# A nanobody on the helices of a DinB family protein

Our starting design is a nanobody that sits across the helices of its target, a DinB family protein from Acidobacteriaceae. Every structure and change in binding we discuss is predicted, not measured.

Target: MTTAALTTEELLITTTLKSWEQWVGRTSQFFDSLSDEQMLTEIAPGKNRPVYLLGHLLVVNDAIIPQLRLGEPNHADLRETFLDQPDRSDAKLPPLAELRQNWKDLNVRLTTLFAQLTPVEWLERHALVSEEDFAKEPHRNRLAIFLSRVSHTAYHLGQLRLQPK

Starting nanobody: QVQLQESGGGLVQAGGSLRLSCTASGRTSGLSVMGWFRQAPGKDREFVAAIFLSNGATDNAGSVKGRFTISRDNAKNTVYLQMNSLKPEDTAVYYCAATRLPGLLRADRFQYWGQGTQVTVSS

The predicted pose of the binder on its target:
């Protein structure tokens, strides 16, 4: 049985959603494979810890929601700790179990939000570009933010996989 | 290459409950979404509920929100639809469906279909 004919736009969006599914899934599986002790151990001497990268991905991917104009972030209060400051700053970390659960909850939320967007809606401007600038640069759309976050997630998974188990 | 087997349909009084099951077999690796659609006589097939297999996210049609719950048993490749507070307008053939294609939850994006199970809600 073949699927009913997809438009070119629908197929392009489906293709990118498959990439998100793959890379976020691999990243989640990797974090699940680490013990709490491993999460607190530097990936290599002088490098970030997996707990920092978990919090970093949580904050950055939570920000997708307002950037796509789909709602309010849940974790803006963690931005200083996991984005603005390096690992091992003075900021206290939230409990690791809380970060693990928040990561899972965020990905559930994002999955349902992304499934609701039509191809036309994916090509609407993102929040960080004005309507005037978007008219000149229509590639600055929701899909551009989405693709950058897939790439960013995959980049950090590459760093995480360097950790000896 | 994916077979879907539904069970659990039947006759129930308004206000009652039913639980539908759907078991997937065959080449199930790579499935993205499993869910339920329904078709009442003389009407178009409509989305009921779906579960995203990557992380367990769910989505329900507005008409059943708060009454129907989709869930899964990963060990058995089985998806359930718990239907509570049933109304006569829920009377339909319920189809299990699955797809490898993430995105919009429309019937034409689902690649694999069960044979359907009748749910009849009497007033």

Numbering runs sequentially along each chain, with no antibody scheme. The nanobody's CDR1 hydrogen-bonds to the target's Lys18 and Glu21, and CDR2 covers the target helix from Asn107 to Ala115. CDR3 lies along target residues Glu10 to Lys18, also reaching Leu6 and Thr118. Each mutant is made from, and compared with, the best design so far, the current lead.

## The CDR3 tip

We begin with p.Gly103Ala + p.Leu104Ile. The model suggests that this pair leaves affinity far lower than before. Ala103, like the glycine, only grazes the target's Leu17 and Ala115, while Ile104 gives up leucine's contact with target Thr118. Backbone hydrogen bonds to the target's Thr14 and Lys18 also go, so the loop may be settling differently.

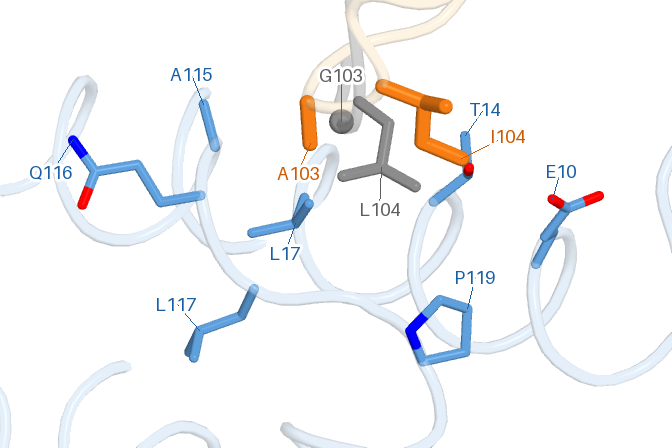
Close-up of p.Gly103Ala + p.Leu104Ile near target Leu17 and Ala115, with old side chains gray, new ones orange and target residues blue. The close-ups each come from a single predicted structure, whose polar contacts are dashed; the discussion ignores those that don't recur across predictions.

## CDR2 and the flanks of CDR3

Next is p.Thr58Ser + p.Asp59Glu + p.Leu101Arg. Our model suggests that these edits severely hinder recognition, and it cannot place the mutant reliably. Thr58 and Asp59 hardly touched the target, but Leu101 rested against its Leu6 and Thr14. Putting a charge into that nonpolar contact is a plausible cause.

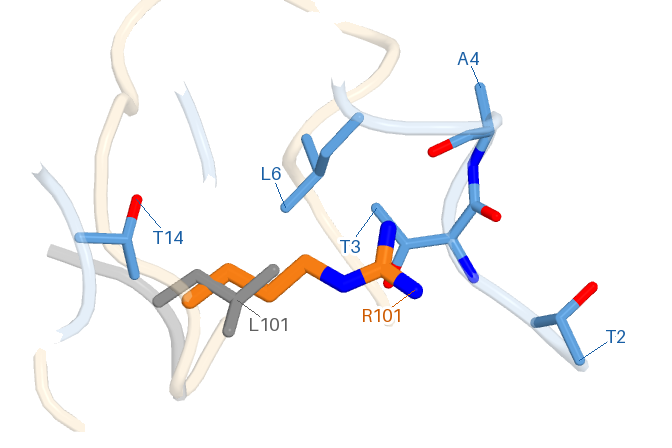
Close-up of p.Leu101Arg, laid onto the earlier design's pose, with target Leu6 and Thr14.

Now take p.Phe52Gln + p.Ala57Trp. From what the model says, they likely diminish binding greatly, leaving no dependable pose. Phe52 covered the target's Thr111 and Ala115, and Ala57 fitted against its Val108 and Thr111. Glutamine removes an aromatic face and tryptophan may crowd the helix; either could be responsible.

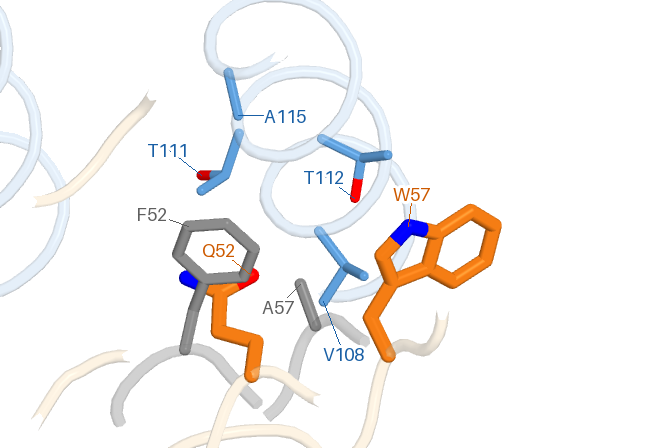
Close-up of p.Phe52Gln + p.Ala57Trp with target Val108, Thr111 and Ala115.

With p.Ala57Val + p.Leu101Ser, the model suggests that affinity ends up much lower, and the pose is again uncertain. Valine adds branching where alanine already met the target helix, and serine is probably too short and polar to replace leucine against target Leu6.

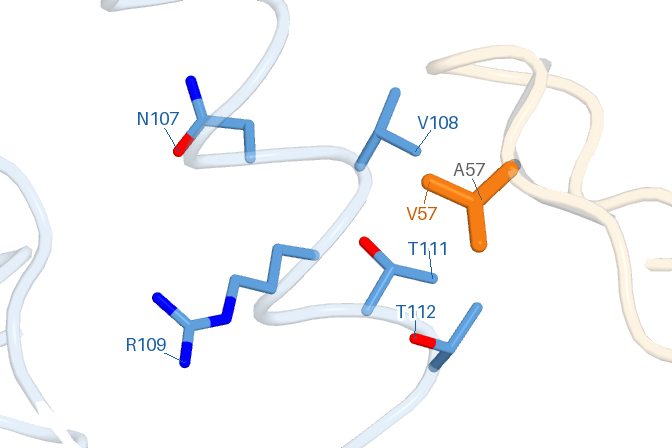
Close-up of p.Ala57Val, laid onto the earlier design's pose, with target Val108 and Thr111.

For p.Asn55Tyr + p.Gln111Ser, our model suggests badly hindered recognition, with no trustworthy placement. The nanobody's Gln111 only brushed the target's N-terminus, whereas Asn55 hydrogen-bonded to the target's Asn107 backbone and Thr111. A rigid ring may fit poorly there.

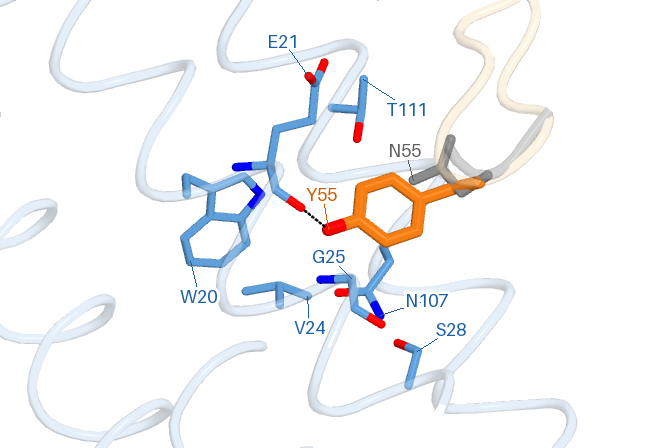
Close-up of p.Asn55Tyr with target Trp20, Val24, Asn107 and Thr111.

Then comes p.Ser54Val + p.Asn55Met. From what the model says, this pair likely enhances binding. Val54 packs against target Glu21, which serine scarcely reached. Met55 trades asparagine's hydrogen bonds for contact with the target's Trp20, Val24, Asn107 and Thr111. A flexible, nonpolar chain may follow this surface as tyrosine could not. Both edits carry forward into the current lead.

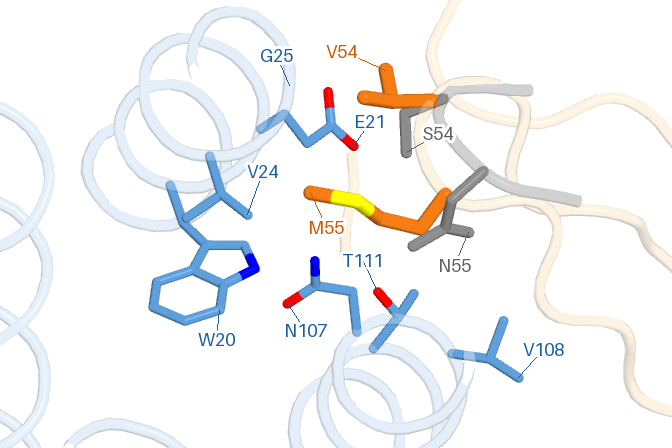
Close-up of p.Ser54Val + p.Asn55Met with target Trp20, Glu21, Val24 and Thr111.

## CDR1 and the edges of the site

We turn to p.Gly30Asp + p.Phe110Thr. The model suggests that they leave affinity higher than before. Asp30 keeps the backbone hydrogen bond to target Lys18 and may offer it a complementary charge. Thr110 lightly touches target Thr3, where phenylalanine had no stable contact. The nanobody's Leu104 gains target Ala115 but loses Gln116, and its Pro102 loses a hydrogen bond to target Thr14, so the contacts do not clearly explain the gain. This mutant becomes the current lead.

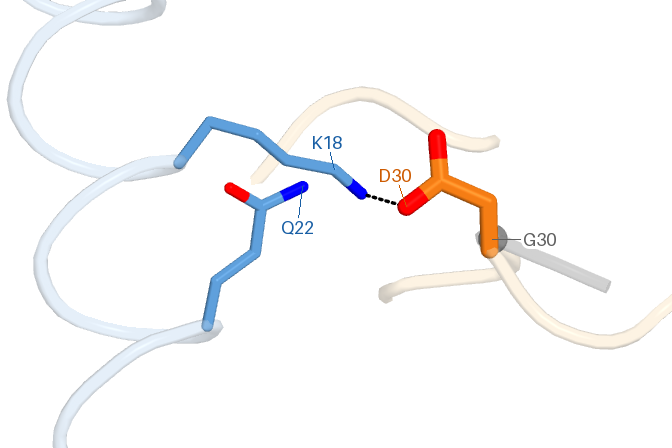
Close-up of p.Gly30Asp with target Lys18 and Gln22.

Consider p.Asp30Glu + p.Ser32Pro + p.Leu104Ile. Our model suggests that they strongly hinder recognition, and no convincing pose emerges. Proline cannot make serine's hydrogen bond to target Glu21, and it constrains the backbone. Isoleucine again moves the branch point of residue 104, which lay against target Ala115. We cannot separate these effects from the longer acid at 30.

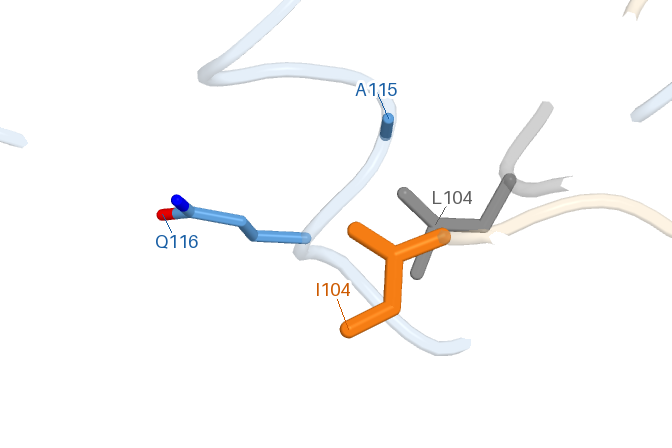
Close-up of p.Leu104Ile with target Ala115 and Gln116.

## CDR3 between the helices

Here we have p.Arg100Glu + p.Pro102Ile + p.Gly103Tyr. From what the model says, the trio likely enhances binding. Ile102 packs against the target's Leu17, Lys18 and Glu21, and restores the backbone hydrogen bond to its Thr14. Tyr103 reaches target Leu117 and Thr118, and neighboring Leu104 gains a backbone hydrogen bond with target Ala115. The fuller packing may outweigh the hydrogen bonds lost from position 100 to target Lys18 and from Ser32 to target Glu21. All three edits join the current lead.

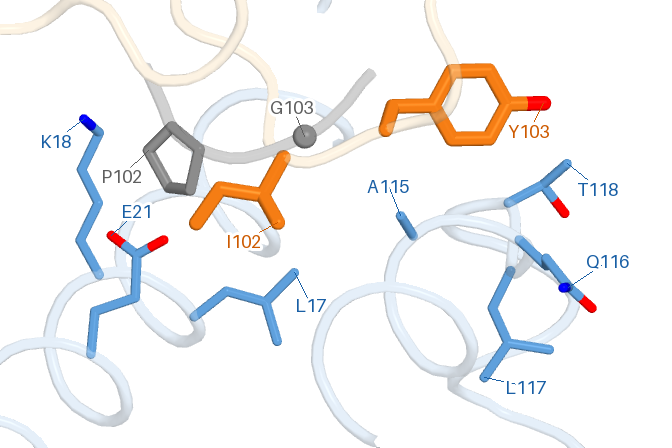
Close-up of p.Pro102Ile + p.Gly103Tyr with target Leu17, Lys18, Glu21, Leu117 and Thr118.

With p.Asp30Glu + p.Leu101Asp, the model suggests that affinity falls far below the current lead's. Glu30 keeps its backbone bond to target Lys18. But where Leu101 lay against the target's Leu6 and Glu10, aspartate makes only faint contact, and its charge may repel that glutamate. The nanobody's Tyr103 also loses its packing. Hydrogen bonds return at Ser32 and Glu100, apparently without compensating.

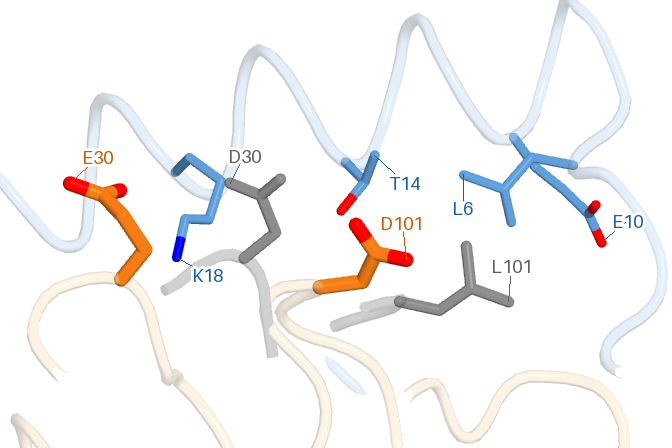
Close-up of p.Asp30Glu + p.Leu101Asp with target Leu6, Glu10, Thr14 and Lys18.

Next, p.Ala57Ile + p.Tyr103Glu + p.Tyr112Phe. Our model suggests that this combination greatly hinders recognition. Glu103 abandons tyrosine's packing and lies near target Glu10, a likely repulsion. Ile57 adds contact with target Val108, but Met55 loses target Thr111, and the nanobody's hydrogen bonds to target Ala4 and Ala5 disappear. Its residue 112 has no steady contact either way.

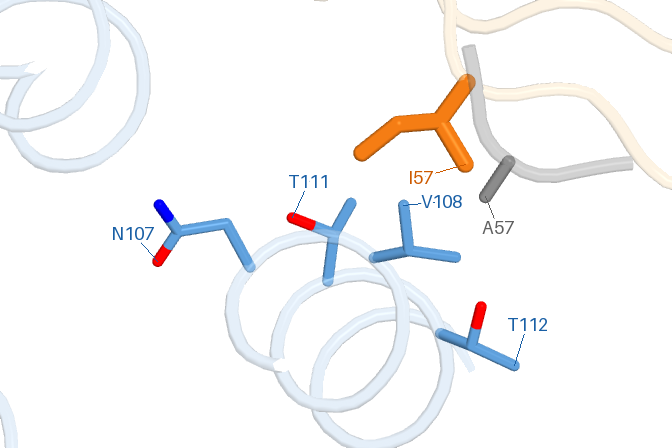
Close-up of p.Ala57Ile with target Val108, Thr111 and Thr112.

## The CDR2 face and neighboring loops

Now p.Phe52Leu + p.Ala57Asn. From what the model says, they likely diminish binding sharply. Leu52 only skims the target's Thr111 and Ala115, which the ring covered. Asn57 adds hydrogen bonds to the target's Val108 backbone and Thr112, yet Met55, Tyr103 and Leu104 each lose some of their former packing. The new polar bonds seem a poor exchange for that fit.

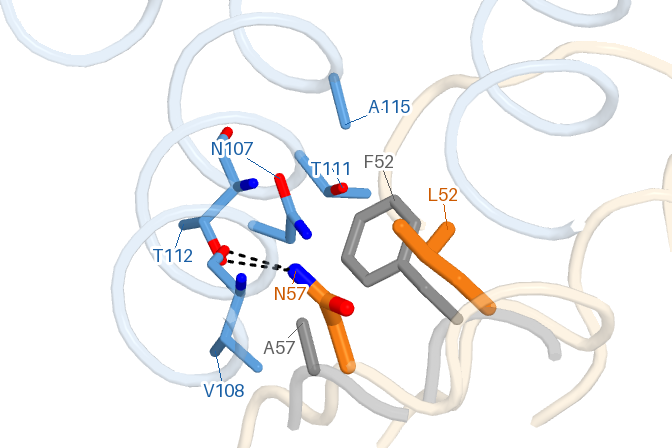
Close-up of p.Phe52Leu + p.Ala57Asn with target Val108, Thr111, Thr112 and Ala115.

For p.Leu31Arg + p.Leu101Asn, the model suggests much lower affinity and offers no reliable pose. Leu31 had no lasting target contact, though it could help shape CDR1. Leu101 did rest on target Leu6 and Glu10, and losing its nonpolar surface would fit what we saw with arginine, serine and aspartate.

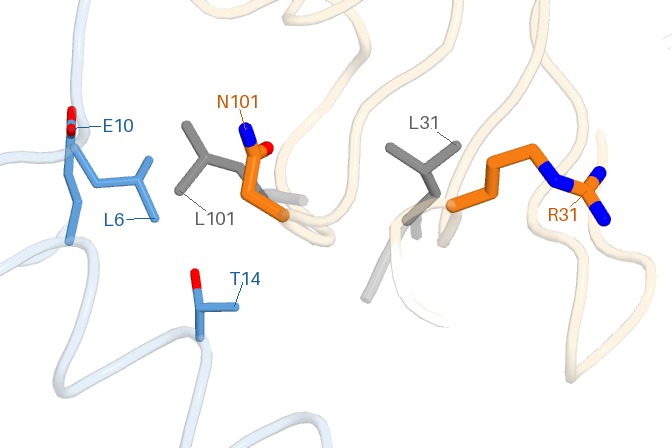
Close-up of p.Leu31Arg + p.Leu101Asn with target Leu6, Glu10 and Thr14.

Take p.Glu100Gly + p.Tyr112Phe. Our model suggests that they do not appreciably affect recognition. Position 100 touches the target only lightly before and after, and 112 still makes no steady contact, so neither side chain seems to contribute much. Even the loss of Asp30's backbone bond to target Lys18 is tolerated. The current lead stands.

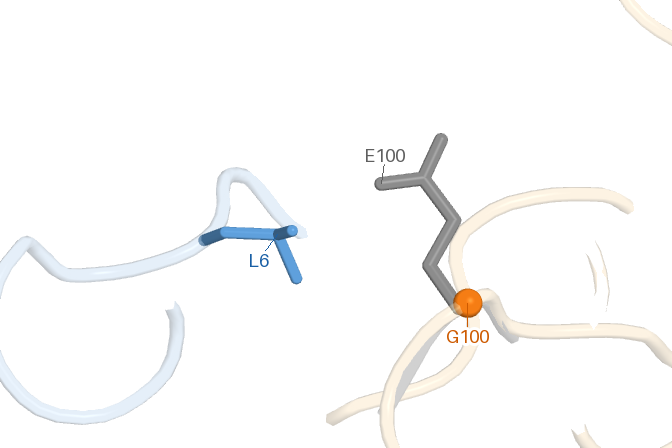
Close-up of p.Glu100Gly with target Leu6.

We come to p.Phe52Pro + p.Val54Ser. From what the model says, they likely diminish binding by a wide margin. Pro52 keeps target Thr111 but loses Ala115, and Ser54 hardly reaches target Glu21. The nanobody shifts, bringing its Phe47 onto the target's Thr112 and Gln116 while Met55 and Ala57 leave target Thr111. The original side chains probably helped seat CDR2.

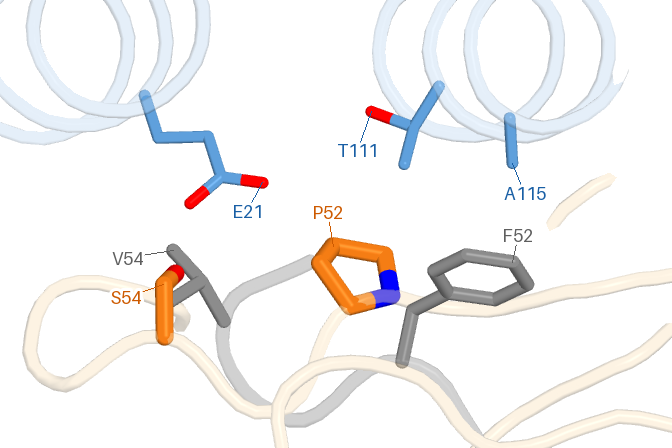
Close-up of p.Phe52Pro + p.Val54Ser with target Glu21, Thr111 and Ala115.

## What this target wants

The best design carries p.Gly30Asp + p.Ser54Val + p.Asn55Met + p.Arg100Glu + p.Pro102Ile + p.Gly103Tyr + p.Phe110Thr. It is predicted to bind far better than the start, with a confidently modelled interface.

Final nanobody: QVQLQESGGGLVQAGGSLRLSCTASGRTSDLSVMGWFRQAPGKDREFVAAIFLVMGATDNAGSVKGRFTISRDNAKNTVYLQMNSLKPEDTAVYYCAATELIYLLRADRTQYWGQGTQVTVSS

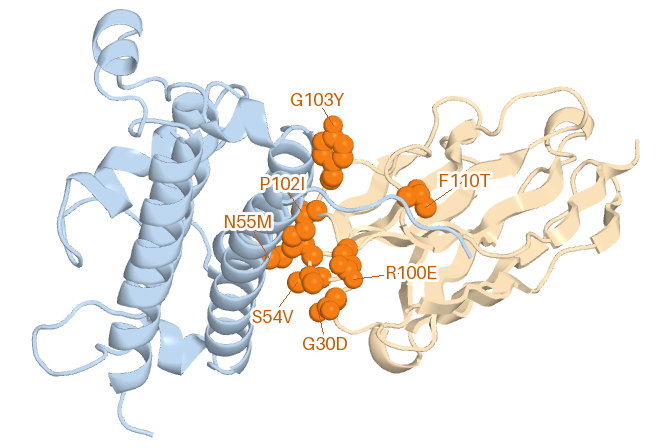
The whole final complex, with the target pale blue, the nanobody pale orange and side chains that differ from the start as orange spheres.

Because edits always came in groups, our preferences for single positions are inferences. In CDR2, the predictions favor aromatic Phe52 over the target's Thr111 and Ala115, with a small Ala57 alongside. They favor nonpolar Val54 against target Glu21 and flexible Met55 against target Trp20 and Val24.

In CDR3, they favor nonpolar packing: Leu101 on target Leu6, Ile102 on target Leu17 and Lys18, Tyr103 on target Leu117 and Thr118, and Leu104 on target Ala115. Polar contacts frame this core, with the nanobody's Asp30 and Ser32 bonding to target Lys18, its Arg109 pairing with target Glu10, and its Thr110 backbone meeting target Ala4.

The predictions argue against losing the ring at 52, enlarging 57, placing polar residues at 101 or isoleucine at 104, and bringing acidic side chains close to the target's Glu10.